The target was a MarR family DNA-binding transcriptional regulator from Oceanospirillaceae.

Target sequence: MNDKHATQDTKEQHLDLSHYFPYQLATLDTAVSQSISQLYSGRFNLNRQEWRIMAALGNTNAMSAKEIAAHCNLEKMQVSRTISRLRDSELIHQQEDHDDRRYTRLSLTEKGRGIYKKLVPLILAREAFILSALSDEELHQLLGLMEKIRHKALELQQWG

Starting minibinder sequence: MTKEEIIELAKEVVSKAKKGEYTFEELDDAAFEVEDEVADLDGSLDMKELYKLLFELTKLYFKYKNQ

Here is the predicted structure of the unmutated complex.
Amino acid sequence: MNDKHATQDTKEQHLDLSHYFPYQLATLDTAVSQSISQLYSGRFNLNRQEWRIMAALGNTNAMSAKEIAAHCNLEKMQVSRTISRLRDSELIHQQEDHDDRRYTRLSLTEKGRGIYKKLVPLILAREAFILSALSDEELHQLLGLMEKIRHKALELQQWG
Amino acid sequence: MTKEEIIELAKEVVSKAKKGEYTFEELDDAAFEVEDEVADLDGSLDMKELYKLLFELTKLYFKYKNQ
Repeated sequence: MNDKHATQDTKEQHLDLSHYFPYQLATLDTAVSQSISQLYSGRFNLNRQEWRIMAALGNTNAMSAKEIAAHCNLEKMQVSRTISRLRDSELIHQQEDHDDRRYTRLSLTEKGRGIYKKLVPLILAREAFILSALSDEELHQLLGLMEKIRHKALELQQWG
Repeated sequence: MTKEEIIELAKEVVSKAKKGEYTFEELDDAAFEVEDEVADLDGSLDMKELYKLLFELTKLYFKYKNQ
């Protein structure tokens, strides 16, 4: 009977997913994002990718699909399909660069701008509610700490 | 409308909704009016109180919608 070997914990290193920092960030992002997504999906029939693209275009006069993919952290196939849906709903329009047809520009239509203007305060209200769990000082500290981590992560990407 | 006028409107809508004084369609219309007024406010204004009211309003909206 070798129950000691059968019951002994493995000696290999393991990743505790619940304390793995990227997983903790993803879990927090999911919770925050789901709390906000009800607004645009339940009120305006937009999915997360559609809202992200509209938000980017609300802050920028016009963008190419490549710029949108980078800005929204979306895969190019997602961006292409999402742009098509937004165009079909008449929320964005696309125009070709007259000097270089490889570069198209996307911007909000008047209808899309109207939805963006209505959604922004509703989304900011939900963000404010979520962040009210923190004092102003705690929030300031958190944002600074997040920037430090982001910078360190970017250094690593630069090196490989 | 001014921010202060919109705040009073939103308080009234939230109060009536909590008392059950709206049908869903009536709440939808009232909430839509508040949201349209807020959408046109100057972005530099202090919005903290209004955001609290908007959060309550959207919570009530979805409560009514799901009944």

All structures and effects on binding described here were computed predictions, presumably reasonable but never measured.

Round 1 introduced Y51F in helix 3 of the binder, where Y51 lay against target L124 and A125. When Y51F was modeled, the complex was destabilized, and the starting design remained the running best. The variant could not be placed on the target with confidence. Phenylalanine lacks only the hydroxyl of tyrosine, so that group may have mattered, although no hydrogen bond to the target accounted for its role.

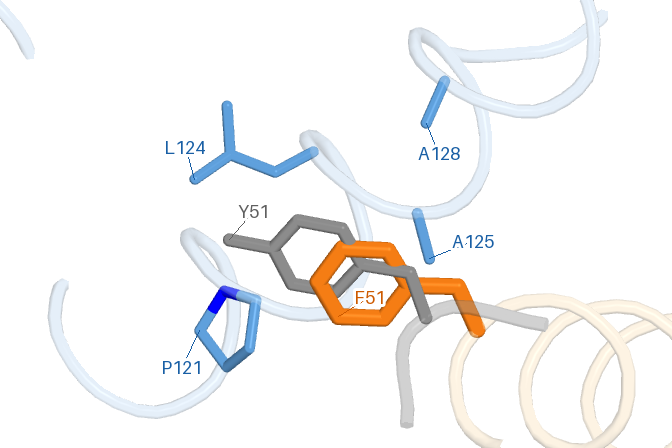
Y51F is shown with target P121, L124, A125 and A128, with the old side chain in gray, the new one in orange and target residues in blue. Only one of the repeated predictions is pictured each time, with dashes for its possible hydrogen bonds; the text counts only contacts that most of the models share.

Round 2 made F55L one turn along the same helix, where F55 rested on target F129. If tested, F55L would be expected to come out behind the running best, and it was dropped. No reliable binding geometry emerged. Leucine kept the position hydrophobic, but its shape perhaps fitted this surface less well than the ring had.

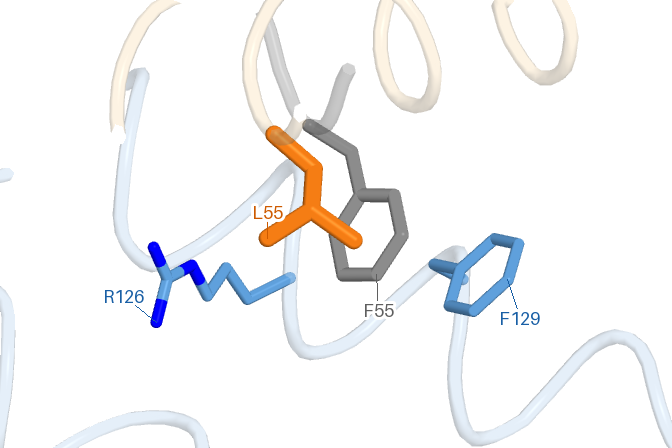
F55L is shown with target R126 and F129.

Round 3 replaced the same ring, the partner of target F129, through F55I. Predicted binding stayed about level, and F55 was retained. I55 touched target A125, R126 and F129, while binder L54 gained a contact with target A125. An aromatic ring thus seemed dispensable here, and the difference between the isomers leucine and isoleucine suggested that branching mattered.

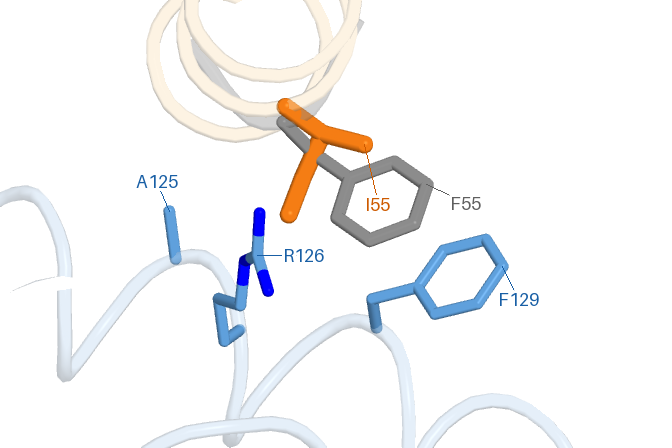
F55I is shown with target A125, R126 and F129.

Round 4 combined E35W/F62E. In helix 2, E35 had formed a salt bridge with target R43 and touched L122; in helix 3, F62 had covered target Q38, G42 and R43. When the pair was modeled, the complex was about as stable as before, and the running best stood. W35 kept only the L122 contact, E62 paired with target R126, and binder K65 lost its hydrogen bond to the target G42 backbone. With one salt bridge exchanged for another, gains and losses may have canceled.

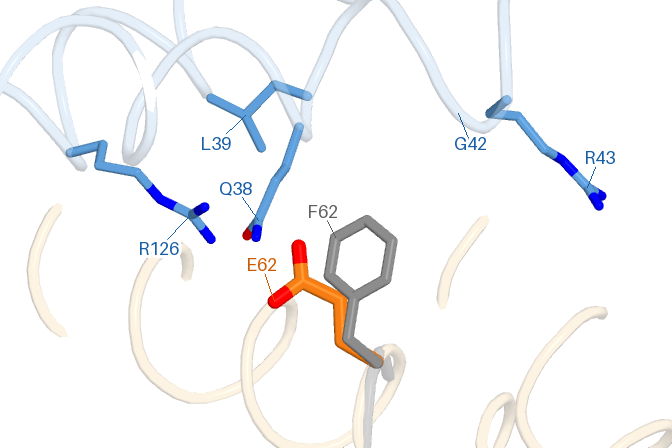
F62E is shown with target Q38, L39, G42, R43 and R126.

Round 5 applied F62E alone, again removing the ring from target Q38, G42 and R43. This variant was predicted to come out ahead of the starting design and became the running best. E62 again formed a salt bridge with target R126, suggesting that a carboxylate suited this polar, basic patch better than a phenyl ring. The comparison also implied that E35W had offset the benefit in round 4.

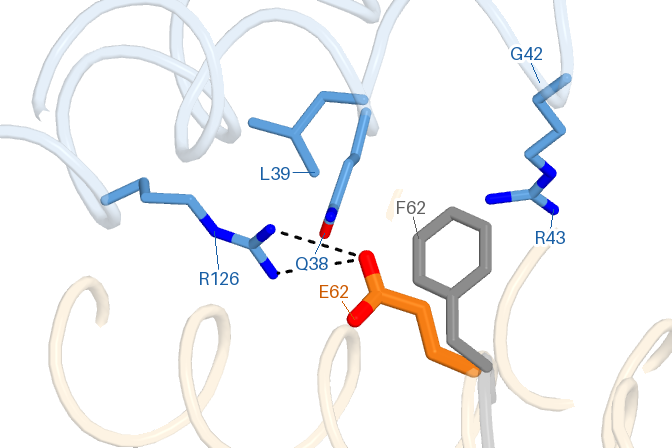
F62E is shown among target Q38, L39, G42, R43 and R126.

Round 6 tried F55W on the new running best, in which F55 contacted target R126 and F129. Computed binding dropped sharply, and the mutation was discarded. The model gave no dependable arrangement of the two chains. The larger indole was probably too bulky for a site that had accommodated phenylalanine and isoleucine.

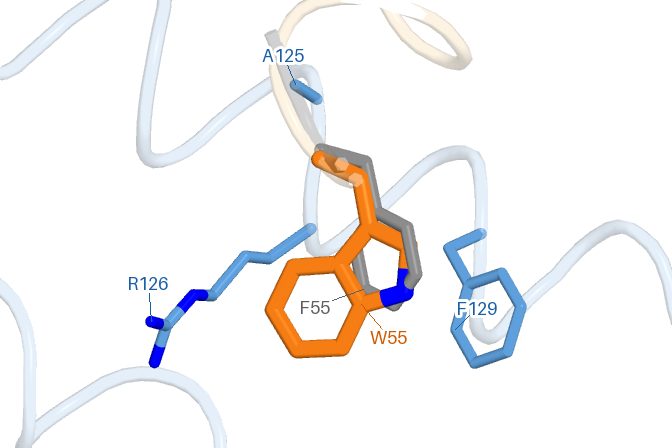
F55W is shown with target A125, R126 and F129.

Round 7 introduced V38A/E62R. V38, in helix 2, had sat against target P121, and E62 had paired with target R126. When these mutations were modeled, the complex was strongly destabilized, and neither was kept. The binder's placement became uncertain. Arginine would be expected to repel R126 and alanine to cover less of P121, but the two effects could not be separated.

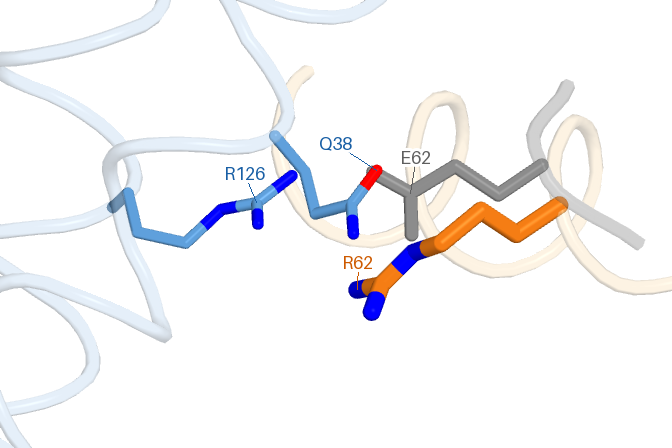
E62R is shown with target Q38 and R126.

Round 8 made I6V in helix 1, at a position with no consistent target contact. In a test, I6V would be expected to fall behind the running best, so I6 stayed. V6 likewise made no lasting contact, and the interface did not explain the result. Losing a methylene group might have loosened the binder's own packing.

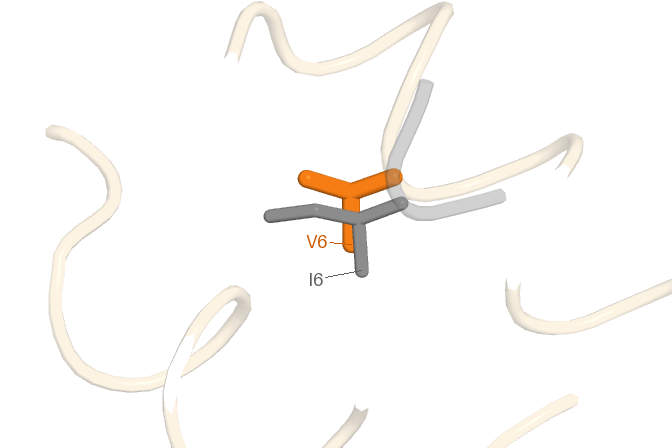
I6V is shown, with no target residue near enough to be drawn.

Round 9 combined F32S/T58S. F32, in helix 2, had leaned on target K118, while T58, in helix 3, had touched target L39 and hydrogen-bonded to R126. Predicted binding held roughly level, and the pair was not adopted. S32 hydrogen-bonded to K118, and S58 kept the bond to R126 but lost L39. Binder E35 gained a salt bridge with target K118, and binder Y51 and L54 reached target A128 and A125, respectively. These additions may have compensated for the packing lost with the smaller side chains.

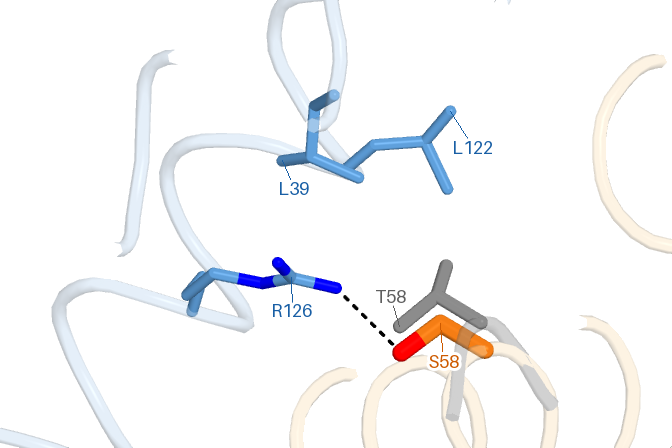
T58S is shown with target L39, L122 and R126.

Round 10 introduced K59M in helix 3, where K59 only grazed target R126. When K59M was modeled, the complex was stabilized, and the mutation joined F62E in the running best. M59 made equally little contact with R126, so added packing on the target did not explain the gain. Removing a positive charge near that arginine may have eased repulsion.

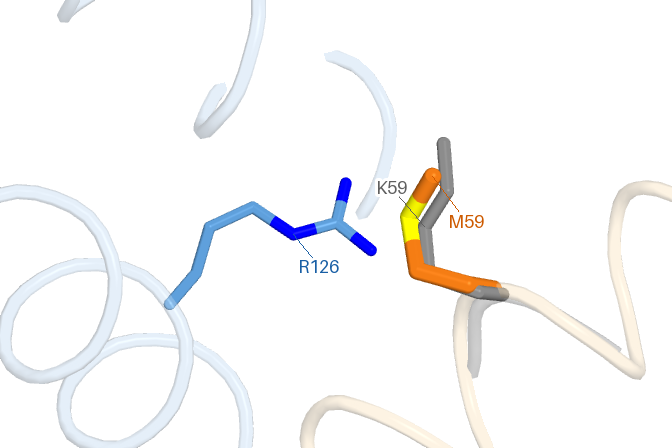
K59M is shown with target R126.

Round 11 made D36S in helix 2, where D36 formed a salt bridge with target K118. If tested, this variant would be expected to trail the running best, and it was set aside. S36 had no persistent partner on the target. The short, neutral serine presumably could not replace the attraction between carboxylate and lysine.

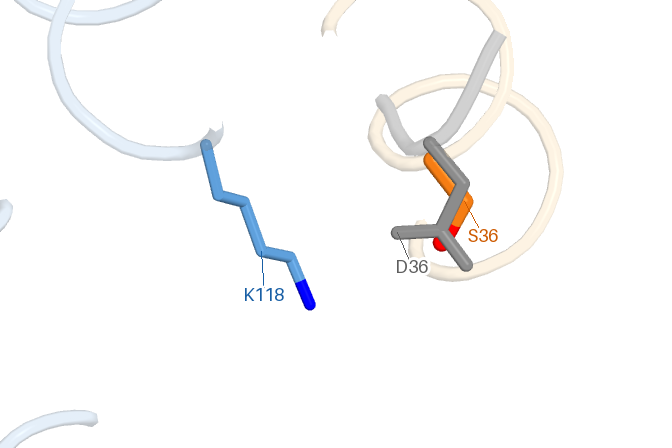
D36S is shown with target K118.

Round 12 tried Y51I, replacing a tyrosine that by then spanned target P121, L124 and A125. Modeled binding fell steeply, and Y51 was kept. No trustworthy bound structure was obtained. Together with Y51F, this suggested that both ring and hydroxyl contributed, and that a shorter, branched side chain could not cover this nonpolar stretch of target helix.

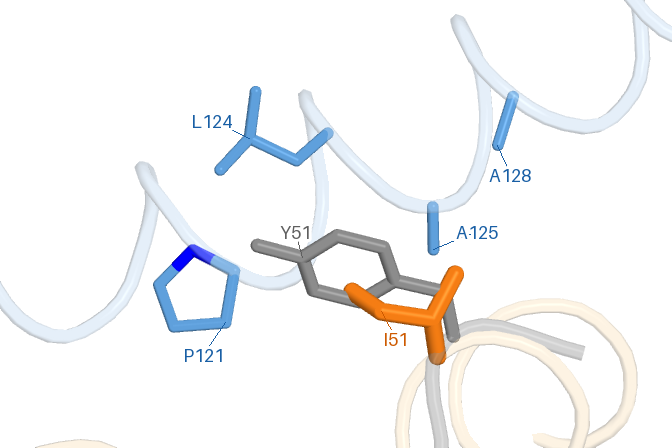
Y51I is shown with target P121, L124, A125 and A128.

Round 13 introduced F32Y/E35Y in helix 2. F32 had touched target K118, and E35 had paired with target R43 while lying against K118 and L122. Predicted binding rose, and both mutations were carried forward. Y32 lay on target R43 and F44, and Y35 on L122. Binder D28 took up a salt bridge with R43, binder T58 reached L122, and binder Y61 lost its packing against R43. Unlike in round 4, R43 found a new acidic partner, which may have made an aromatic residue at binder position 35 affordable, although neither tyrosine was examined alone.

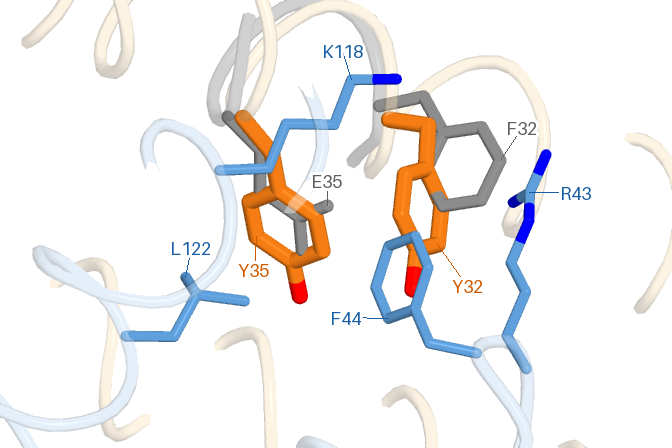
F32Y/E35Y is shown with target R43, F44, K118 and L122.

Round 14 made L54Y in helix 3, where L54 nestled against target P121 and L122. When L54Y was modeled, the complex was severely destabilized, and the running best was unchanged. The variant's position on the target was too uncertain to assign contacts. A long, rigid phenol probably could not fit the space that leucine had filled, and might also have buried an unpaired hydroxyl.

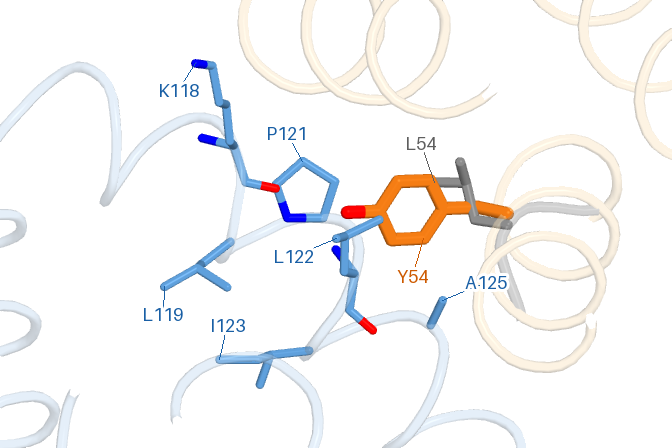
L54Y, overlaid on the earlier design's pose, is shown with target K118, L119, P121, L122, I123 and A125.

Round 15 combined T58Q/E62L. T58 had contacted target L39 and L122 and hydrogen-bonded to R126, whereas E62 at this stage only brushed target Q38. The pair was predicted to come out behind the running best and was not retained. Q58 kept the L39 contact and the R126 bond and hydrogen-bonded to the L122 backbone, while L62 scarcely reached Q38 and R126. Binder L54 traded target L122 for A125. The loss of negative charge near R126 or the shifted packing may have outweighed the extra hydrogen bond, but neither mutation could be singled out.

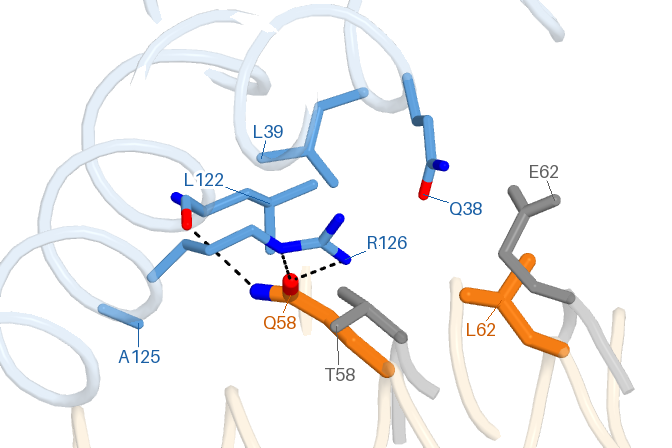
T58Q/E62L is shown with target Q38, L39, L122, A125 and R126.

Round 16 introduced Y32N/Y61E. Y32 had rested on target R43 and F44, and Y61, in helix 3, had made only marginal contact with R43. Computed binding rose substantially, and the variant became the running best. N32 hydrogen-bonded to target K118, and E61 formed a salt bridge with R43 in place of binder D28. Binder Y35 gained packing on K118, and binder E62 regained its salt bridge with target R126. Matching two adjacent glutamates to two arginines plausibly helped, although the share of each mutation was not isolated.

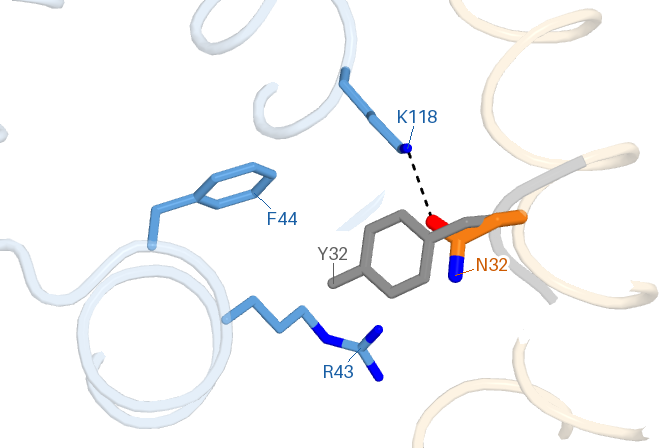
Y32N is shown with target R43, F44 and K118.

The best design overall came from round 16. It carried F32N/E35Y/K59M/Y61E/F62E relative to the start, was predicted to bind far better, and had a confidently modeled interface.

Final sequence: MTKEEIIELAKEVVSKAKKGEYTFEELDDAANEVYDEVADLDGSLDMKELYKLLFELTMLEEKYKNQ

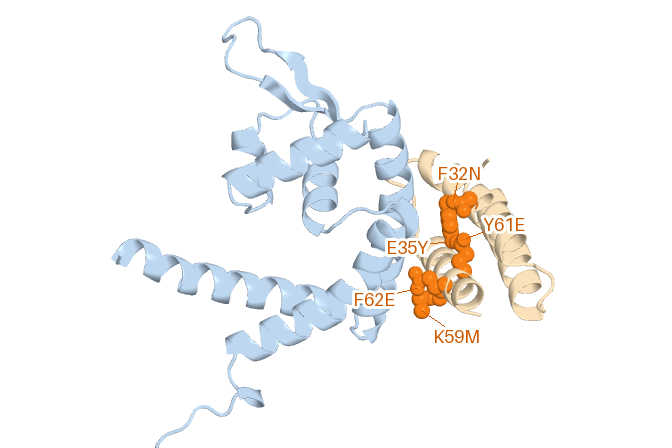
The whole final complex is shown with the target in pale blue, the binder in pale orange and the side chains that differ from the start as orange spheres.

Overall, the predictions favored a closely fitted hydrophobic center, with binder Y51, L54 and F55 covering target P121, L122, L124, A125 and F129. Position 51 preferred tyrosine, position 54 preferred leucine to tyrosine, and position 55 accepted phenylalanine or isoleucine. In the final model, binder Y35, V38 and A39 extended this packing, and T58 combined contacts on target L39, R43 and L122 with a hydrogen bond to R126.

Around that center, the predictions favored acidic side chains facing the target's basic ones. Single mutations supported binder D36 opposite target K118 and binder E62 opposite target R126, as well as neutral methionine over lysine at binder position 59. Binder E61 and N32, facing target R43 and K118, were supported only as a pair, and binder D40, paired with target K117, was never varied. The predictions argued against larger aromatic residues at binder positions 54 and 55, leucine at 55, phenylalanine or isoleucine at 51, serine at 36 and valine at 6, as well as both double mutations that removed E62.